Engineer: The site is mostly loops, with exposed hydrocarbon side chains scattered among charges and amides. How does a helical minibinder cover the greasy parts without stranding polar groups? The target is a glucose/sorbosone dehydrogenase domain-containing protein from Flavobacteriales.

Target sequence: MKKYTNKLIILFVILFYSAHTTSQDLKYKIIIDNLDVPWSFVFLPDNSILINERKGELIHFKNGRKTKIKNLPNIISKNQGGLLDIELHPNFKENKWIYISYTSSNDESQGMNTTILRFKIQNYTAINQEIIYKATPNSKRSIHFGSRMVFDKENYLFFSIGDRGNRDLNPQNINRDGGKIYRLHDDGRIPIDNPFVDEKNSKKAIFSYGHRNPQGMIYDEEKDEIWIHEHGPRGGDEINIIKSGGNYGWPLASYGINYIGTKFTNETSILGMIDPIHYWIPSIAPSGMVIVKNSNYQSLNGSILIGSLKFQYLHQCVIKNGKIIKENKLFKEIGRVRSIEFDNDKNIYIGVENLGIIKLIE

Starting binder: DNEEEFEKAMMKALAEALKEIKKAIKKGDKNFNYSKLYKELLKTFQKEAKKHGVDPNSPNTQRLLRQFFRMLGEAQEAQRKQQ

Backbone model:
């Protein structure tokens, strides 16, 4: 009996110790400093970095040197608007396509909206510029532009445009841009299997509707799923899994209230509308989003990472069976975490407002 | 038949919703809750779909609902332009 008791005690200690050793402190290193709003960034194949500053500058960082890319389109930098997302085409090594989302206008008196553009860089100059999508109508509101972009496994481009502050007309009406997730071919052609292509007067690029202001998007290749997060008003930030043709309920179903404390709906769920898989009350003001799989970060595998603008930390959502089962706060008080990206070796970097780009170290 | 009676009920509900919008605009009601009006339309839609044995989640039924919301939004915008 004592021999087996000692083996059971040793096994129990090993199992208990293994559970405790999966929790390690993460550290960070500042890789690029002196950035204002690093809204998005990507690593090039040579491990240099392209960074979008919201104020309208695209920066190439290589060998410690920042160089501005020339010949960008006219970008309106106002309130939440400016130079926003940047993404490489999945076949960038061969085709050199770079995609940006930004705030545009032909005439500021008519207002502004979100534009998706692709281009190539040659000699620090943006060339071969092609508009992929230009949202209409313009409006003078300078909020809720979206506009994170991802590619799926078939190289369809997904992106968002927020409701532009017109919650009553834009999100629920498929004949208007705003409050939507979009799906296009990588060259801007309308996919023939988009859910609303046969609807009279629809915006044919719409993939889902009833959204407020998506601020993060990922493609989970294993599940062939698009995940987003979006800002609610006072409370009611959500995580949604995007289905073709889905209605996500904004503003008819929401967990939030008006900023002055009054309700605009009593419903958090409506039959025929798709509920979030997760929500926050109070809001965390999420920004950026990545899914972590098979990384050197032992404590982060199986998680989604999200920046918290409001509470100034990196948020971890632990995922099991498609559900968030646990949430952790990383780097409390580090600053407004605006963006999260991988390098070519799957190291994790975050963009922090008024600080820079920081590499996570385990 | 059941689908025809359902459509008639939904057209009546839409007409009533448009009248409420017109009243709100005429009164200058800056606090009019369009989201509540859309919710009431959805409740009527689900009630009439159940009453007439129509699947509320079918693609054709959802298309009808989207067409109604589009018409409602267009009427709201047209009424605002007349002010």
């Amino acid at each position: 009996m004592k021999k087996y008791t000692n083996k059971l005690i040793i096994l129990f200690v090993i199992l208990f110790y293994s559970a405790h050793t999966t929790s390690q402190d993460l550290k960070y290193k500042i890789i690029i400093d002196n950035l204002d709003v690093p809204w998005s960034f990507v690593f090039l194949p040579d491990n240099s970095i392209l960074i979008n500053e919201r104020k309208g500058e695209l920066i190439h960082f290589k060998n410690g040197r920042k160089t501005k890319i020339k010949n960008l389109p006219n970008i309106i930098s106002k309130n939440q608007g400016g130079l926003l997302d940047i993404e490489l085409h999945p076949n960038f090594k061969e085709n050199k396509w770079i995609y940006i989302s930004y705030t545009s206008s032909n005439d500021e008196s008519q207002g502004m909206n979100t534009t998706i553009l692709r281009f190539k860089i040659q000699n620090y100059t943006a060339i071969n510029q092609e508009i992929i999508y230009k949202a209409t109508p313009n409006s003078k509101r300078s909020i809720h532009f979206g506009s994170r972009m991802v590619f799926d496994k078939e190289n369809y481009l997904f992106f968002s445009i927020g409701d532009r502050g017109n919650r009553d007309l834009n999100p629920q009406n498929i004949n208007r841009d705003g409050g939507k997730i979009y799906r296009l071919h990588d060259d801007g052609r309308i996919p023939i299997d988009n859910p609303f292509v046969d609807e009279k007067n629809s915006k044919k690029a719409i993939f889902s509707y009833g959204h407020r202001n998506p601020q993060g998007m990922i493609y989970d290749e294993e599940k062939d799923e698009i995940w987003i997060h979006e800002h609610g008003p006072r409370g009611g930030d959500e995580i949604n899994i995007i289905k073709s043709g889905g209605n996500y309920g904004w503003p008819l179903a929401s967990y939030g209230i008006n900023y002055i404390g009054t309700k605009f709906t009593n419903e958090t769920s409506i039959l025929g509308m798709i509920d979030p898989i997760h929500y926050w009350i109070p809001s965390i003001a999420p920004s950026g989003m990545v899914i972590v799989k098979n990384s050197n970060y032992q404590s982060l595998n199986g998680s989604i990472l999200i920046g918290s603008l409001k509470f100034q930390y990196l948020h971890q959502c632990v995922i099991k069976n498609g559900k968030i089962i646990k949430e952790n706060k990383l780097f409390k008080e580090i600053g407004r975490v605006r963006s999260i990206e991988f390098d070519n070796d799957k190291n994790i970097y975050i963009g922090v407002e008024n600080l820079g780009i920081i590499k996570l170290i385990e | 038949d059941n689908e025809e009676e359902f459509e008639k009920a939904m057209m009546k509900a839409l007409a009533e919703a448009l009248k409420e919008i017109k009243k709100a605009i005429k009164k200058g009601d800056k606090n009019f809750n369009y989201s509540k009006l859309y919710k009431e339309l959805l409740k009527t839609f689900q009630k009439e779909a159940k009453k007439h044995g129509v699947d509320p989640n079918s693609p054709n039924t959802q298309r009808l609902l989207r067409q109604f919301f589009r018409m409602l939004g267009e009427a709201q915008e047209a009424q605002r332009k007349q002010q």

Analyst: Each variant is compared with the parent sequence, the best design so far. All structures and binding effects here come from computation, not measurement.

Engineer: In the binder's second helix, Y38 rests against target L252. What does Y38R do?

Analyst: It is predicted to bind worse, and no reliable binding arrangement emerges. A flexible, charged side chain probably covers leucine less well than a ring.

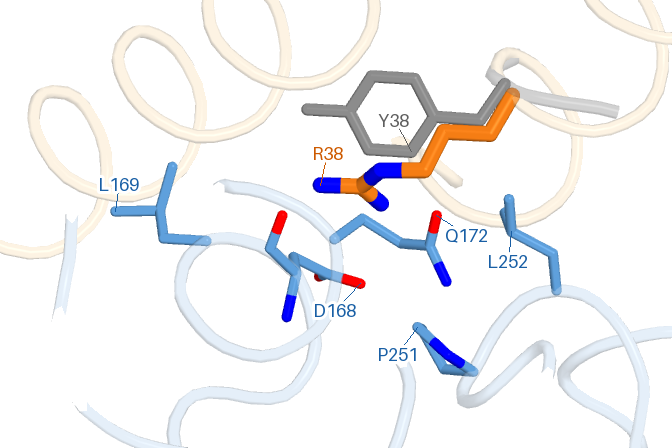
Y38R, overlaid on the parent's pose near target L252, with the old side chain gray, the new one orange and target residues blue. Dashes in these pictures mark polar contacts in a single prediction; the description keeps to bonds found in a majority of the models.

Engineer: Q46, along that helix, touches target L271 and hydrogen-bonds to its backbone. And Q46L?

Analyst: Predicted binding is essentially unchanged, so Q46 stays. Leucine only grazes target I270 and L271, while binder N57 gains a hydrogen bond to target G272's backbone, perhaps compensating.

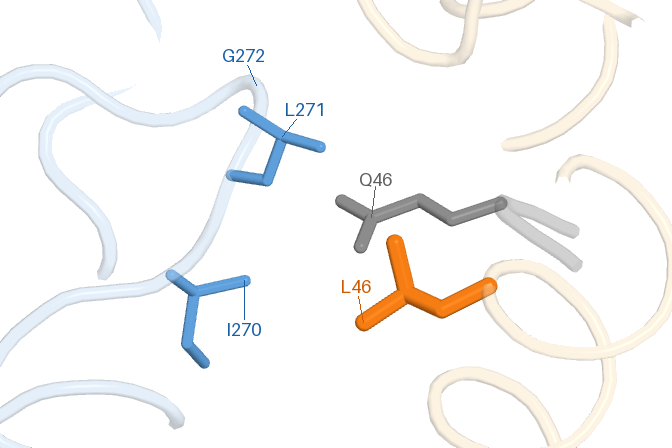
Q46L beside target I270, L271 and G272.

Engineer: What about S35N, Y38F and E74Y together? S35 hydrogen-bonds to target D168, Y38 meets L252, and E74, in the third helix, hydrogen-bonds to target N175.

Analyst: The set is predicted to be tolerated, without an advantage worth keeping. N35 has no lasting contact and Y74 brushes target L169. F38 still covers target L252, suggesting the ring matters more than the hydroxyl.

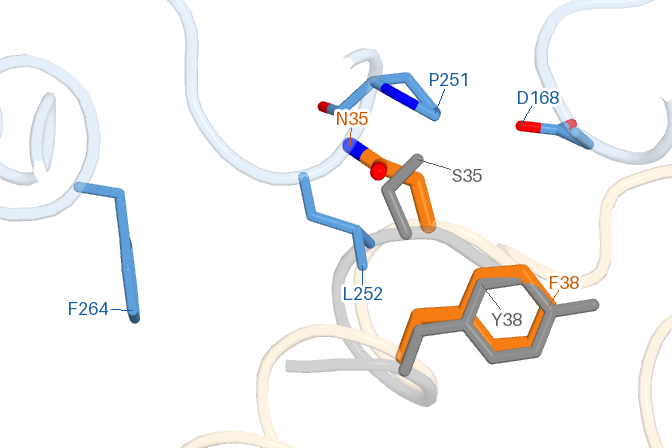
Y38F and S35N near target D168, P251 and L252.

Engineer: Suppose S35I alone replaces the serine bonded to target D168.

Analyst: That brings a large predicted gain and becomes the parent sequence. Isoleucine nestles against target R167, P251 and F264, and binder K39 gains a hydrogen bond to target T265. Burying hydrocarbon against proline, phenylalanine and arginine's stem probably outweighs the lost serine bond.

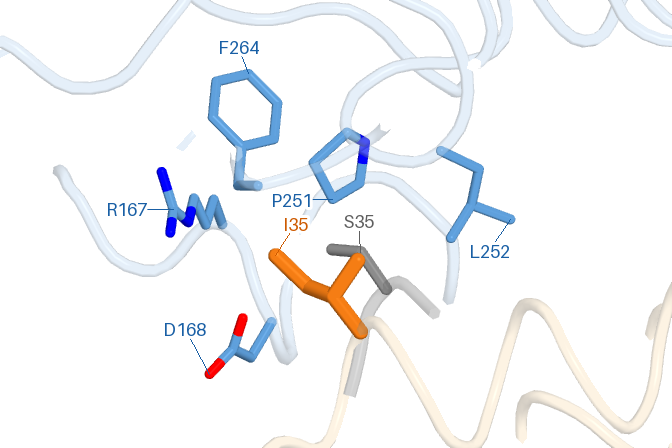
S35I among target R167, P251 and F264.

Engineer: How do R70V, E74K and Q76Y fare in the third helix? R70 lies against target N175 and makes a backbone hydrogen bond with N173, E74 skims N175, and Q76 contacts L169.

Analyst: The predicted effect is positive, and all three carry forward. V70 keeps the target N175 contact, K74 lightly touches N175 and N201, and Y76 lies on L169. Binder Y34 also reaches target L169, and Q67 bonds to target K200's backbone. Better coverage of the leucine may help, but no substitution can be credited alone.

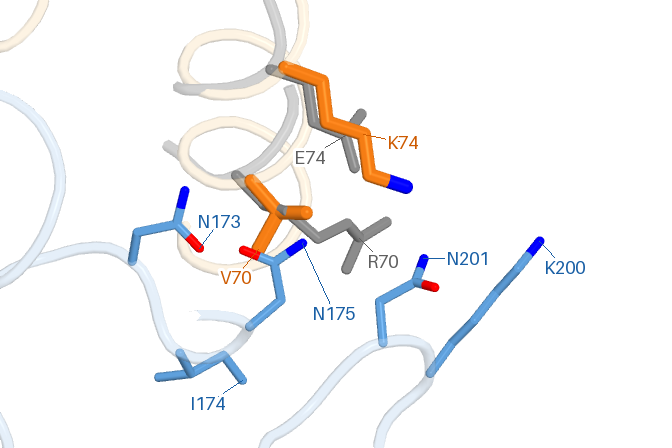
R70V and E74K near target N173, N175 and N201.

Engineer: Consider K39R, L42T and V70A. The old residues meet target T265, I270 and N175, respectively.

Analyst: This variant is predicted to bind much more weakly. R39 loses the hydrogen bond, T42 only skims target I270, and A70 gives up the N175 packing, though it makes a backbone bond with target N173. Shrinking two hydrophobic side chains may loosen the fit despite new contacts elsewhere.

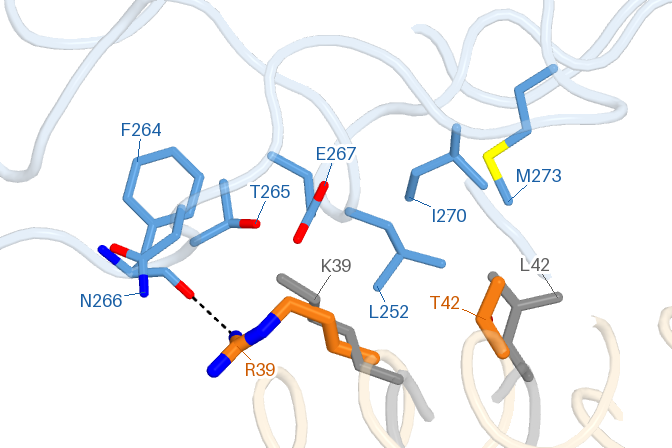
K39R and L42T near target T265, E267 and I270.

Engineer: L42 sits on target I270, R63 leans on E199, and E77 forms a salt bridge with R176. What happens with L42F, R63M and E77R?

Analyst: The combination is predicted to be severely damaging, with no trustworthy pose to inspect. Placing arginine opposite target R176 could cause repulsion, but added bulk at 42 or lost charge at 63 could also contribute.

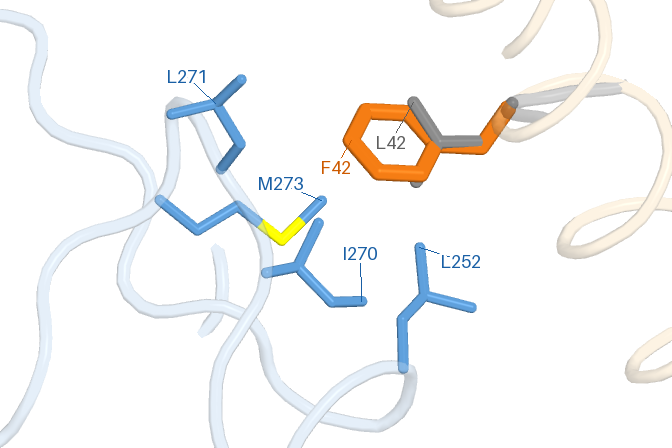
L42F, overlaid on the parent's pose near target L252, I270 and M273.

Engineer: And Q67E, F68H and G73S? Q67 bonds to target K200's backbone, F68 has no stable target contact, and G73 lies just within reach of target L169 and N173.

Analyst: The predicted loss is large. E67 drops the bond, H68 stays off the target, and S73 makes only glancing contacts. Histidine might disturb the binder's own packing, or serine might crowd the interface; the contacts do not settle it.

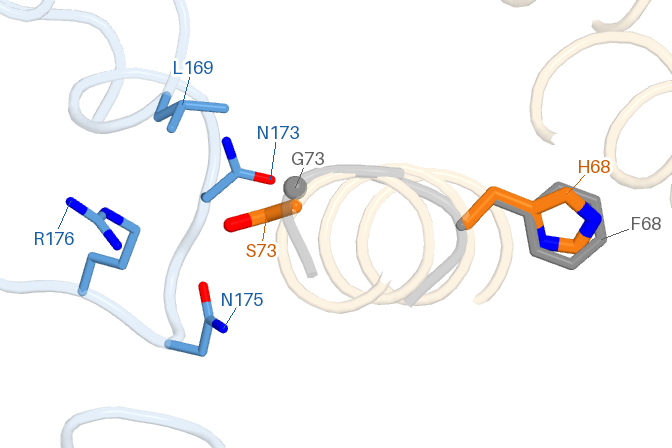
G73S and F68H, with target L169, N173 and N175.

Engineer: L65, also in the third helix, has no persistent target contact. What about L65Y?

Analyst: It is predicted to bind more weakly, although tyrosine adds a hydrogen bond to target Q172. The contacts leave that unexplained; leucine may simply suit the binder's fold better.

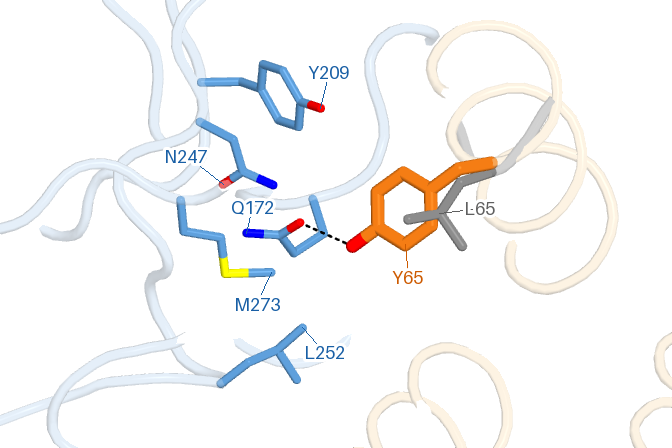
L65Y near target Q172, Y209 and L252.

Engineer: I35 packs against target R167, P251 and F264. How does I35Q compare?

Analyst: The predicted effect is negative. Glutamine hydrogen-bonds to target P251's backbone but loses isoleucine's packing, and binder Y38, K39 and Q67 lose contacts too. One polar bond apparently cannot replace the hydrophobic fit.

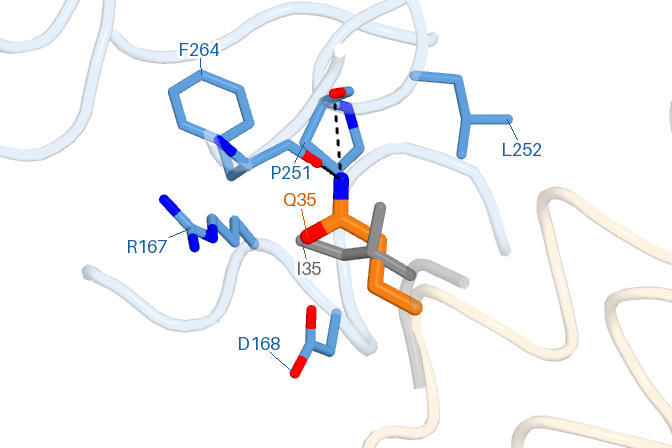
I35Q among target R167, P251 and F264.

Engineer: Take Y38S, Q46R and F69Y. Y38 covers target L252 and bonds to D168's backbone. Q46 brushes target I270 and L271, and F69 brushes Q172, N173 and L252.

Analyst: Together they are predicted to bind far worse. S38 loses steady contact, R46 scarcely reaches target E267, and Y69 settles against Q172. Losing the ring at 38 is a plausible cause, consistent with Y38R, though not isolated here.

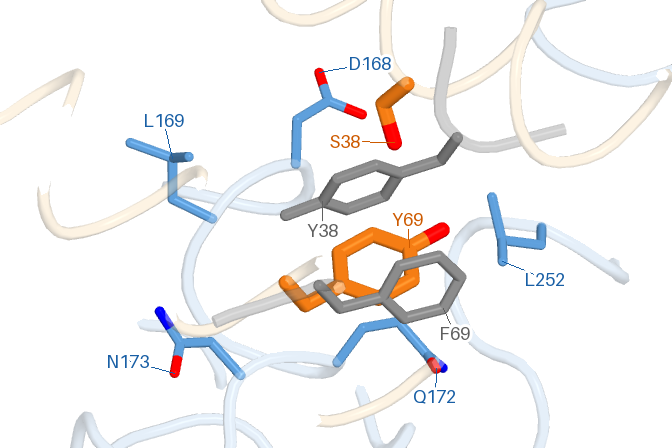
F69Y and Y38S near target D168, Q172 and L252.

Engineer: What of Q67E with F68Y and V70I? Q67 bonds to target K200, F68 has no regular partner there, and V70 contacts N175.

Analyst: The predicted effect is neutral, so the parent sequence stands. I70 preserves the N175 packing, while E67 and Y68 hold no target contact. The Q67 bond therefore looks dispensable, pointing toward F68H or G73S for the earlier loss.

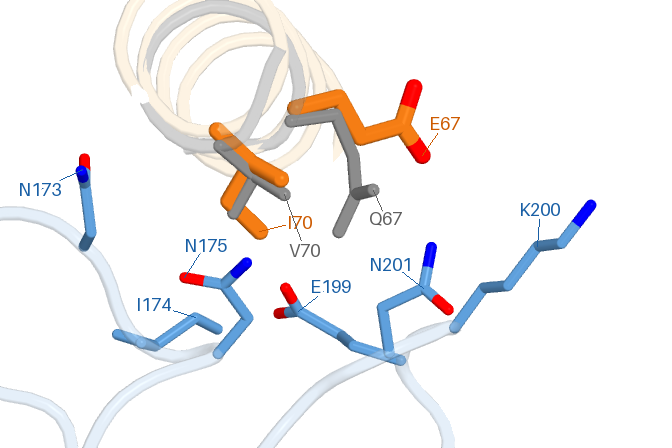
V70I and Q67E near target N175 and K200.

Engineer: Y34, in the second helix, lies on target D168 and L169, and loop residue N57 grazes target L271 and G272. What do Y34F and N57V do?

Analyst: The pair is predicted to bind more tightly and joins the parent sequence. F34 retains both contacts, and V57 now packs against L271 and G272. Both remove polar groups beside leucines, which may make burial easier, though their shares are unknown.

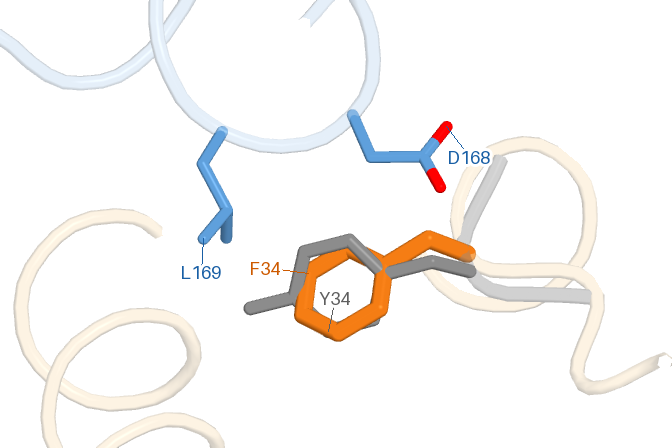
Y34F against target D168 and L169.

Engineer: F34 contacts target D168 and L169, and I35 contacts R167, P251 and F264. How about F34Y with I35E?

Analyst: There is a predicted loss. Y34 keeps only D168. E35 forms a salt bridge with R167 but sits near the like-charged D168 and abandons the hydrophobic packing, which probably costs more than the bridge returns.

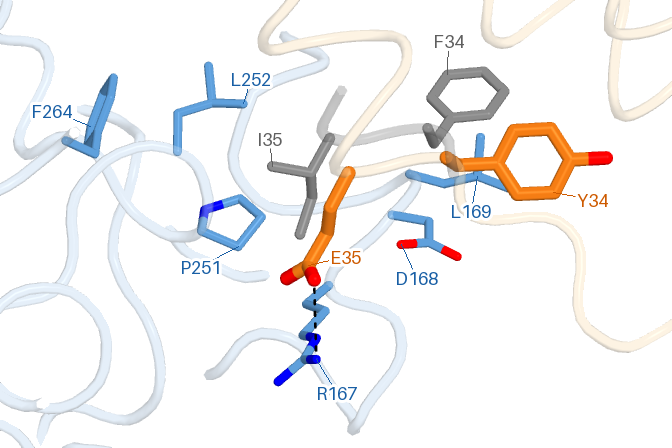
I35E and F34Y near target R167, D168 and L169.

Engineer: Which design comes out best overall?

Analyst: The one carrying Y34F, S35I, N57V, R70V, E74K and Q76Y. It is predicted to bind far better than the start, with a confidently modelled interface.

Final binder: DNEEEFEKAMMKALAEALKEIKKAIKKGDKNFNFIKLYKELLKTFQKEAKKHGVDPVSPNTQRLLRQFFVMLGKAYEAQRKQQ

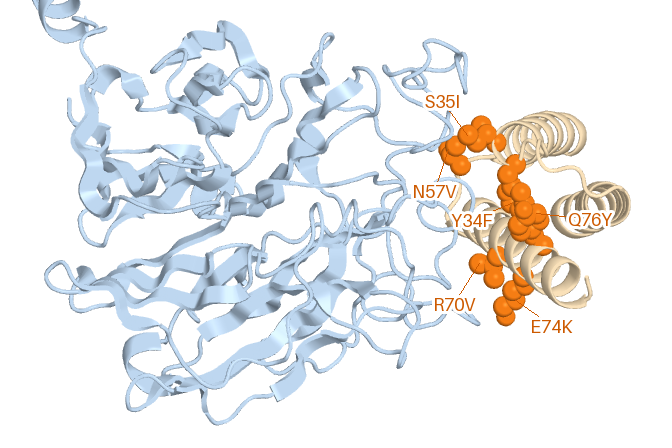
The final complex, with the target pale blue, the binder pale orange and side chains that differ from the start as orange spheres.

Engineer: So what does this target want from a binder?

Analyst: The predictions most clearly favor isoleucine at binder position 35, against target P251 and F264, and an aromatic ring at 38 over target L252. From grouped substitutions, they also favor rings at 34 and 76 on target L169, valine at 57 by L271, and valine or isoleucine at 70 against N175.

Around these, the model retains binder K39 bonded to target T265, R63 and R66 paired with target E199, and E77 with target R176, though none is tested alone. R66 also packs against target I174, F196 and Y209.

The predictions discourage polar replacements for I35, losing the ring at 38, and tyrosine at 65. Less certainly, they warn against replacing L42, F68H with G73S, and reversing E77's charge. An added hydrogen bond or salt bridge is not expected to repay lost hydrophobic packing here.